# A nanobody on the helical face of a plant ACB domain

A lysine on a loop stood out in an otherwise largely helical site, where acidic side chains mingled with small and branched hydrophobic ones. The target was an ACB domain-containing protein from a flowering plant, and the binder was a nanobody.

Target sequence: MGLKEDFEEYAEKAKALPETQSTSNEDKLILYGLFKHATVGVANTARPGMCNMRERAKWDAWEAVKDKSKEEAMNDYITKVKQLQEEAAAAGAC

Starting binder sequence: DVQLQASGGGSVQAGGSLRLSCVASQNISRSYYIGWYRQVPGSQRERVALIFYRLIFYAGSVEGRFTISRDNAKNSIYLQMNNLKPEDSAVYYCRALYSGSYWGQGTQVTVSS

Predicted complex (target, then binder):
């Protein structure tokens, strides 16, 4: 299995994470930013205006990854999903 | 194979300050996620501060009082804790994500009323 296939596997596993108390808004932003960079690359849209602070936060998370390769973002995404799975298990509910 | 060495805990009076330090065995600039967590016995660990690349987030309970930072030249992560309250008493852990997740050993912070 290659890196892209591993990334896709963990992207599927990540869909279960929002159902736990251990997944914060910040963790969701982190996953979003890594996923967008892994799939699209450097942020290629204008930063959203202040009338939509949620979309600005998502864009900022995406742009934060800009100095990394797509492959690095894939690896970081996989590591982050694993971390969140471990935290959900430690919380006793997973 | 990353080792994190935490220090700086201790006892202080309410309203006091402490600075926690965490030294990494590998170049901290390679980490995309650096955080401080705390745990009270019988509870799960709570994230109090984190750095994601150049973005910084704080838990609401500590915002305005705690400051996370890092010094890449010293391979160090810091948590400056000001205006400490008894409810801040906990074991504090640093964490860094590289290719895996790594924790420092805990350092006890005790705040007396």

All structures and effects of substitutions were computed predictions, not measurements. Numbering ran sequentially along each chain rather than by an antibody scheme.

In the starting design, the first running best, the binder's CDR2 loop lay over target I30, L34, A61, A64 and V65. CDR1 reached target D76 and K80, while CDR3 met target Q83 and E87.

## Y32F/F52L/Y53R

The Y32F/F52L/Y53R mutant looked like a large step backward in predicted binding. Binder Y32 had hydrogen-bonded to the target backbone, while F52 and Y53 covered hydrophobic surface around target L34 and V65. Removing a hydroxyl and two rings plausibly undermined these contacts, but the mutant could not be placed reliably.

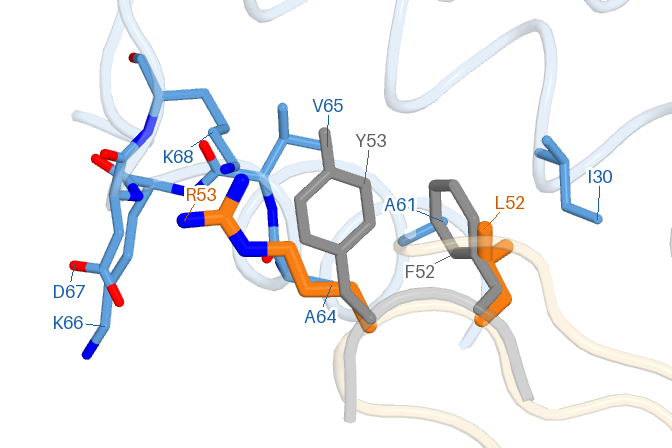
Y53R and F52L laid onto the earlier pose near target I30, V65 and K68, with old side chains gray, new ones orange and target residues blue. Throughout, dashed lines are the polar contacts of just the one model drawn; the text follows the consensus of the predictions, so the two can differ.

## Y53L/R54N/F57T

Relative to the running best, Y53L/R54N/F57T was predicted to be highly detrimental. In CDR2, Y53 had hydrogen-bonded to target D76, R54 had paired with target E63, and F57 had rested against target E26 and L29. The shorter replacements probably could not sustain all this, although no dependable pose emerged.

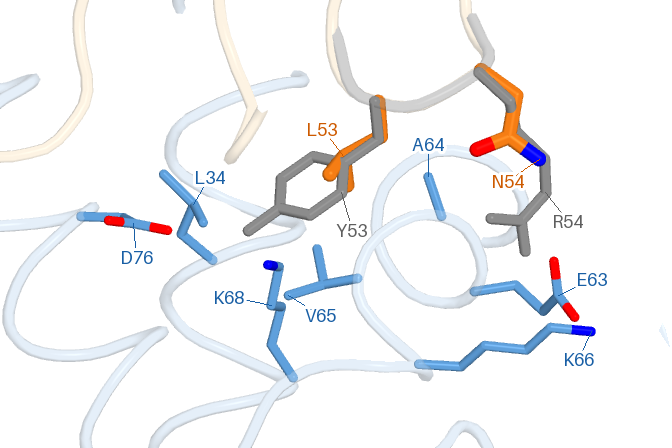
Y53L and R54N superimposed on the earlier pose beside target E63, A64 and D76.

## Y32S/L55A

The change to Y32S/L55A left a far looser predicted hold. Serine lacked the reach with which binder Y32 had met the backbone of target D76 and K80. Alanine offered less surface than binder L55 had laid against target D60, A61 and A64. The new contacts remained uncertain.

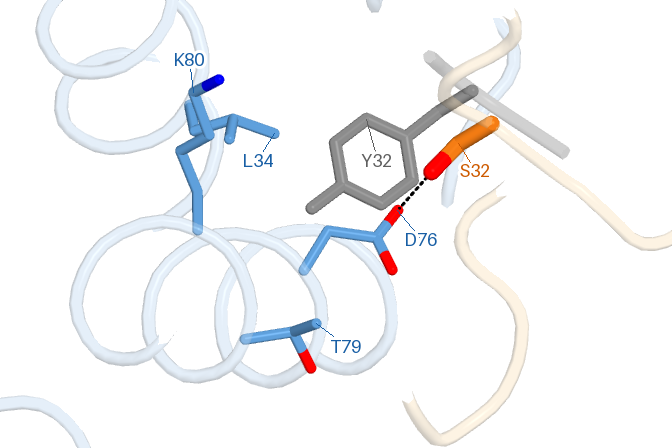
Y32S beside target L34, D76, T79 and K80.

## Y33W/Y53K/G100T

Once Y33W/Y53K/G100T was introduced, predicted binding became much weaker. Tryptophan enlarged a CDR1 ring already touching target I30, lysine put positive charge where binder Y53 had met target K68, and threonine replaced a flexible CDR3 glycine near target T79. Crowding or repulsion was conceivable, but the modelled arrangement was too uncertain to tell.

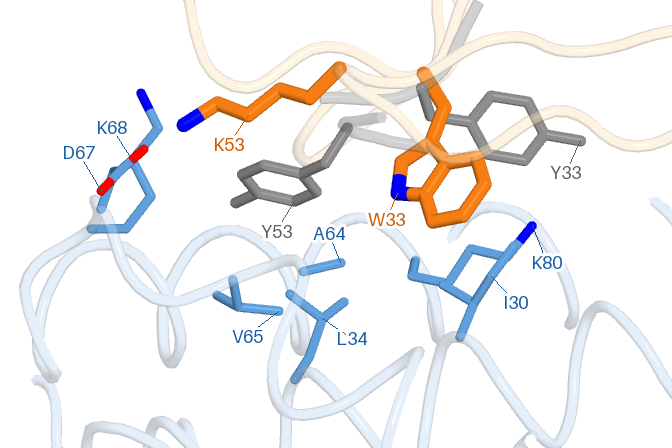
Y53K and Y33W laid onto the earlier pose near target I30, K68 and K80.

## Y32L/S99N

With Y32L/S99N in the binder, the complex was expected to be more stable. In CDR1, leucine gave up the tyrosine's backbone hydrogen bonds but settled against target T79 as well as D76. Binder N99, like the serine, only grazed target T79.

Elsewhere, binder R30 gained a backbone hydrogen bond with target K68 and a salt bridge with target E72, and binder L97 reached target T79. A better overall fit may have outweighed the lost bonds. This mutant became the running best.

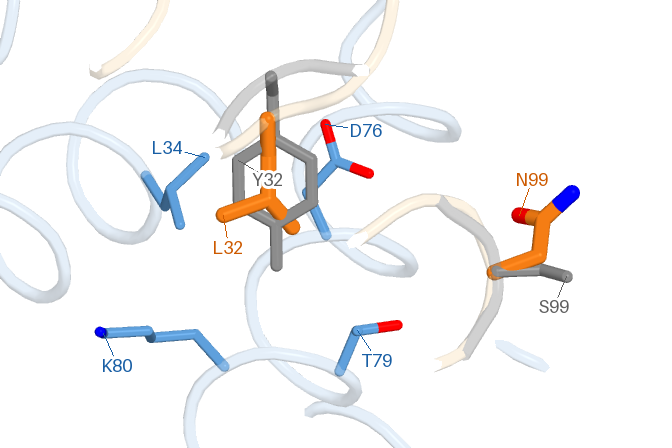
Y32L and S99N with target D76, T79 and K80.

## Y53F/R54K/R95S

The Y53F/R54K/R95S mutant looked like a step backward in the prediction. Lacking a hydroxyl, binder F53 lost the hydrogen bond to target D76. Binder K54 kept the salt bridge to target E63 but not that to D67, and binder S95 abandoned target Q83 and E87. New contacts between binder Y33 and target K80 apparently did not compensate.

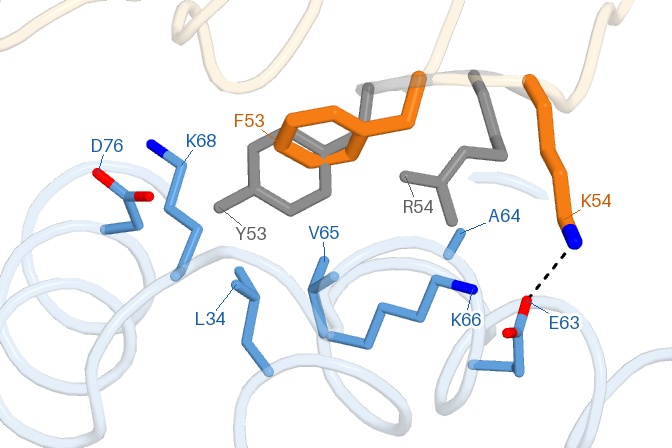
Y53F and R54K near target E63, K68 and D76.

## Y33H/Y58F/R95V

Y33H/Y58F/R95V was predicted to benefit binding and was carried forward. Binder Y33 had leaned on target I30, whereas histidine lay against target K80 and hydrogen-bonded to it. Binder F58 merely brushed target E26.

Binder V95 lost the arginine's contacts with target Q83 and E87, and binder R30 lost its recent gains, so neither salt bridge seemed essential. The histidine, able to accept a hydrogen bond from lysine when neutral, offered a plausible but unisolated explanation.

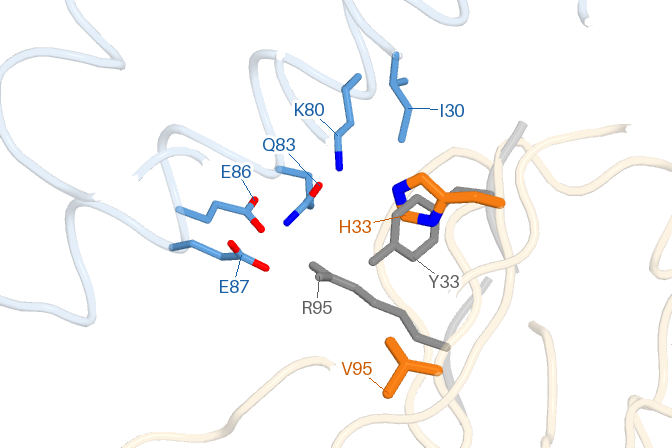
Y33H and R95V with target I30, K80, Q83 and E87.

## Y53E/G100R

The change to Y53E/G100R gave a tighter predicted hold and a new running best. Binder E53 kept contact with target A64, surrendered the tyrosine's contacts with target V65 and D76, and formed a salt bridge with the loop lysine, target K68. Binder R100 found no lasting partner. Charge pairing was thus the readiest explanation, though an indirect contribution from the arginine remained possible.

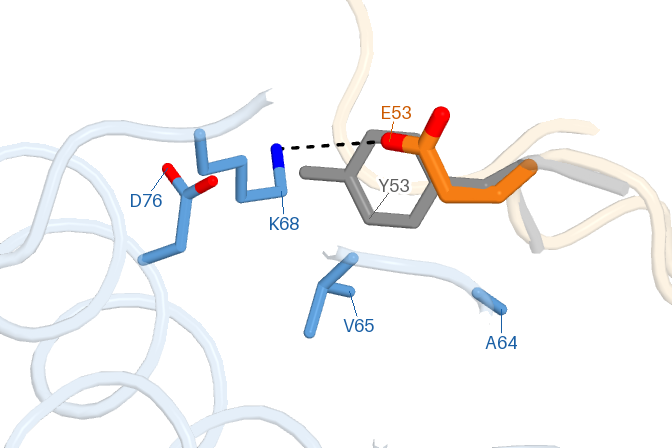
Y53E among target A64, V65, K68 and D76.

## H33S/F52Y/N99S

Once H33S/F52Y/N99S was introduced, the nanobody became a far weaker predicted binder. Binder S33 lost the histidine's hold on target K80, presumably for want of reach. Binder Y52 still met target I30 and V65, although a hydroxyl might have been costly on that nonpolar surface. Binder position 99 stayed peripheral, while L32 shifted from target T79 toward L34 and K80.

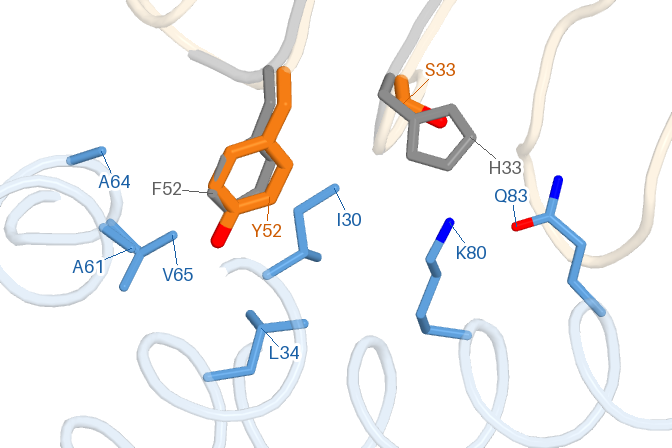
F52Y and H33S near target I30, V65 and K80.

## L32P/L55F/N99Y

With L32P/L55F/N99Y, the computed complex was much less stable. Binder P32 kept target D76 but lost T79, and binder H33 no longer lay against target K80. Binder F55 retained the leucine's partners, while Y99 gained contacts with target N75 and T79. These mixed changes did not explain so large a decline, though proline may have strained CDR1.

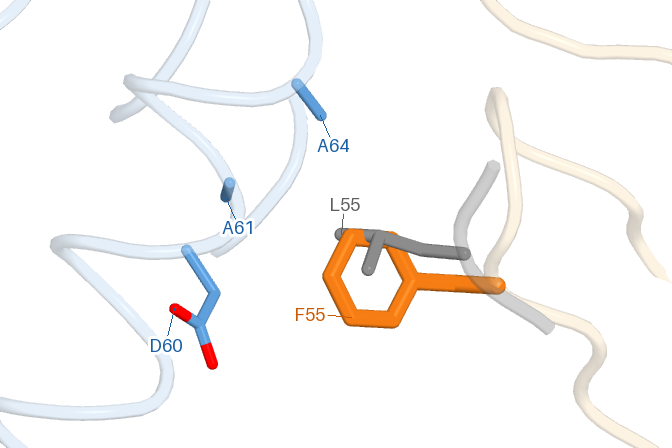
L55F against target D60, A61 and A64.

## F52L/E53M

In the model, the F52L/E53M mutant looked like a major setback. Binder L52 still touched target I30 but no longer spanned to V65. Uncharged binder M53 kept target A64 while forfeiting the salt bridge to K68. Adjacent CDR2 positions thus lost a hydrophobic contact and an ion pair, either of which could have mattered.

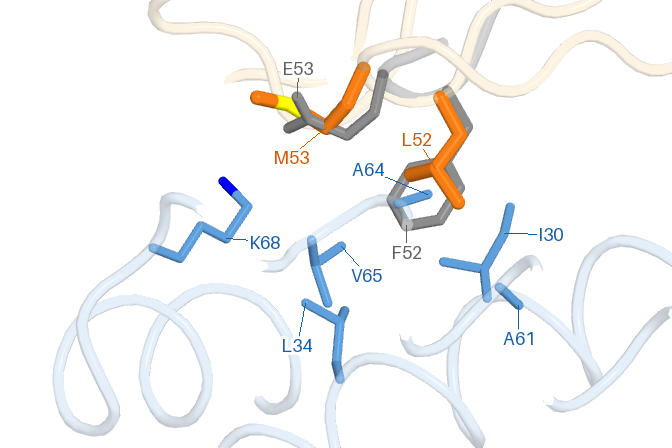
E53M and F52L with target I30, A64, V65 and K68.

## L32Y/S101N

Against the running best, L32Y/S101N was expected to be strongly detrimental. The restored tyrosine recovered none of its original bonds and lost the leucine's contacts with target D76 and T79. Binder N101 gained a hydrogen bond to target Q83, but the nanobody shifted, breaking CDR2 contacts with target D60, E63 and A64. A residue accommodated at the start apparently fitted poorly in this altered setting.

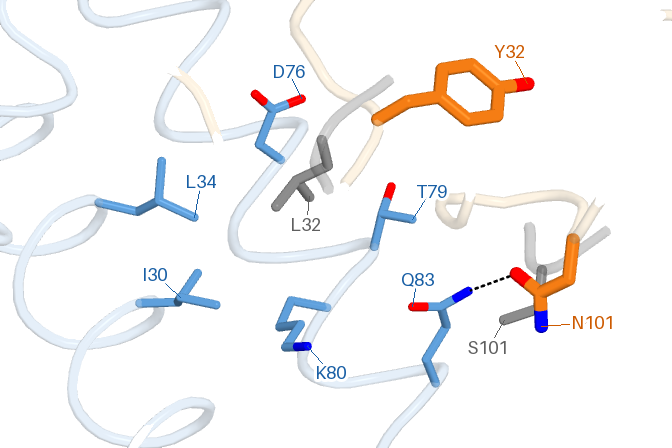
L32Y and S101N near target D76, T79 and Q83.

## L32K/F52L/F57H

The change to L32K/F52L/F57H greatly loosened the predicted hold. It put a charge where binder L32 had met target D76 and T79, removed the ring spanning target I30 and V65, and made the ring beside target E26 more polar. Lost hydrophobic contact was a reasonable suspicion, with no trustworthy pose to confirm it.

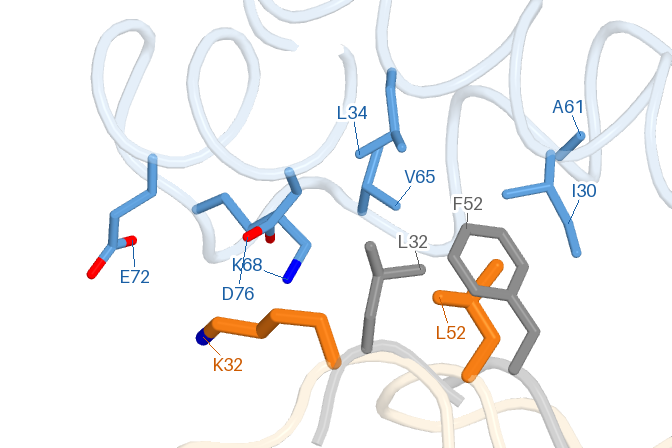
L32K and F52L beside target I30, V65 and D76.

## F58E/L97Y

Once F58E/L97Y was introduced, modelled binding weakened sharply. Binder F58 had skimmed target E26, whereas glutamate, perhaps repelled, made no persistent contact. In CDR3, Y97 hydrogen-bonded to the backbone of target T79 but lost the leucine's contact with K80. Binder L32 also left target T79, and binder Y37 lost its bond to target E87, suggesting a wider disturbance.

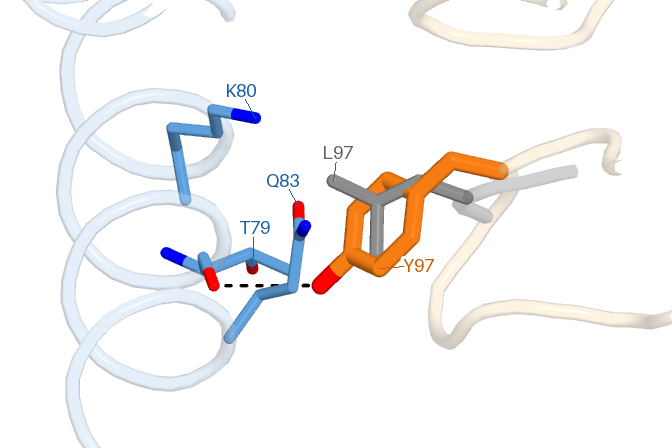
L97Y against target T79, K80 and Q83.

## F52L/S101Y

A binder carrying F52L/S101Y was predicted to form a far less stable complex. Binder L52 again fell short of target V65, and neighboring binder E53 left target A64 and approached the like-charged D67. Binder Y101 made fuller contact with target Q83 than serine had, but two framework hydrogen bonds to the target disappeared. The recurring loss at target V65 pointed toward a need for the phenyl ring.

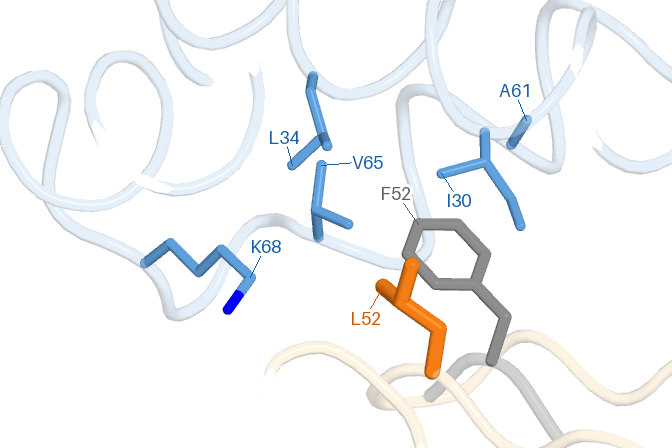
F52L among target I30, L34, A61 and V65.

## L32N/L55K

The L32N/L55K mutant looked considerably worse in predicted binding. One leucine had rested on target D76 and T79, the other on target D60, A61 and A64. Despite the nearby acids, polar replacements may have been costly to strip of water there. No reliable geometry was available to check this.

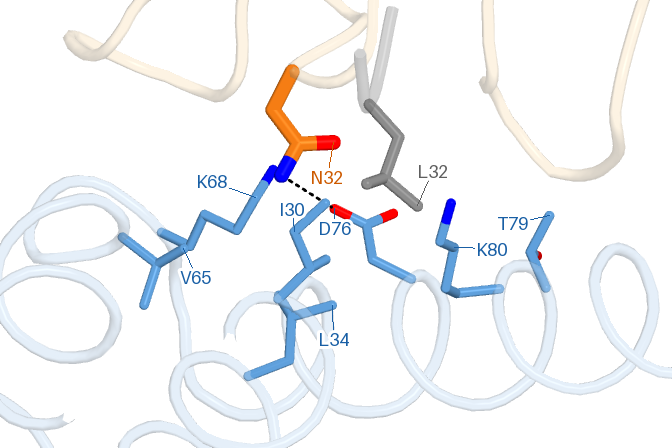
L32N near target L34, D76 and T79.

## L50I/Y98H/N99L

L50I/Y98H/N99L was computed to be very harmful relative to the running best. Binder I50 and L99 remained marginal to target I30 and T79, respectively, and binder H98 lost a faint contact with T79. Binder L32 also slipped off target T79, and binder R54 neared the like-charged target K66. These modest changes left the size of the decline unexplained.

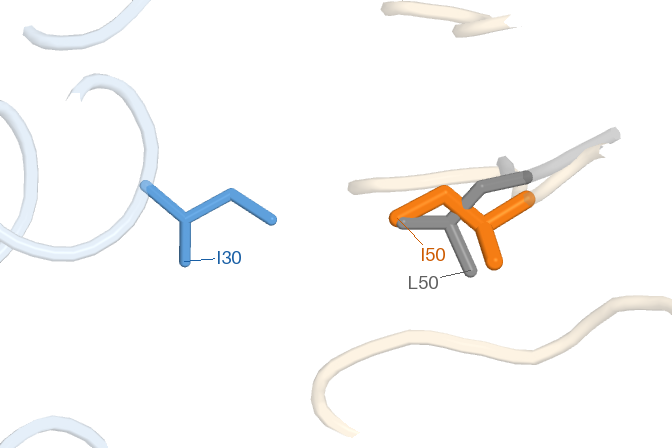
L50I beside target I30.

## L50F/L97I

The change to L50F/L97I gave a looser predicted hold. In CDR2, F50 settled against target E26 and I30, where leucine had scarcely reached. However, binder I97 kept only target Q83, losing T79 and K80, and CDR1 packing on the same stretch was rearranged. Isoleucine, which branches closer to the backbone, may have fitted that helix less well.

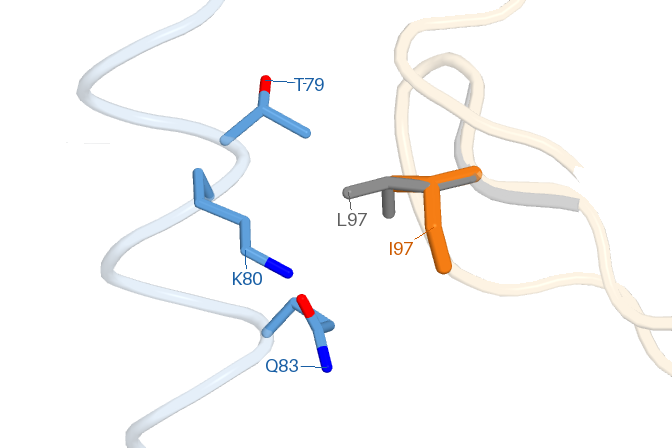
L97I with target T79, K80 and Q83.

## The final design

The overall best was Y32L/Y33H/Y53E/Y58F/R95V/S99N/G100R, predicted to bind far better than the starting design, with a confidently modelled interface.

Final binder sequence: DVQLQASGGGSVQAGGSLRLSCVASQNISRSLHIGWYRQVPGSQRERVALIFERLIFFAGSVEGRFTISRDNAKNSIYLQMNNLKPEDSAVYYCVALYNRSYWGQGTQVTVSS

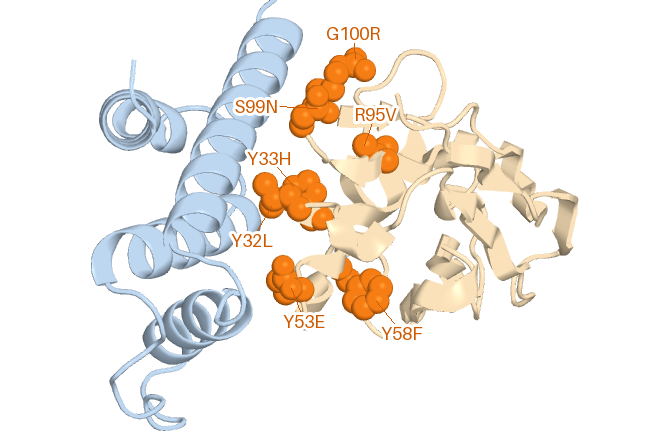
The whole final complex, with the target pale blue, the binder pale orange and side chains differing from the start as orange spheres.

## What the target wanted from a binder

Because every mutant combined substitutions, preferences at single positions remained inferences. In CDR2, the predictions favored hydrophobic contacts flanked by complementary charges. Binder F52 spanned target I30 and V65, binder L55 covered target D60, A61 and A64, and binder F57 rested on target E26. Beside them, acidic binder E53 paired with target K68, and basic binder R54 with target D60 and E63.

Along target D76 to Q83, the predictions favored leucines at binder positions 32 and 97, with a hydrogen-bonding histidine at 33 facing target K80. The framework added polar links, from Y37 to target E87 and from R47 to target S24 and D27.

The predictions disfavored every mutant that replaced binder L32, F52, L55, F57 or L97, even conservatively, and those that put a positive charge at binder position 53. Extra contacts from binder positions 50, 99 or 101 never compensated for disturbing that core.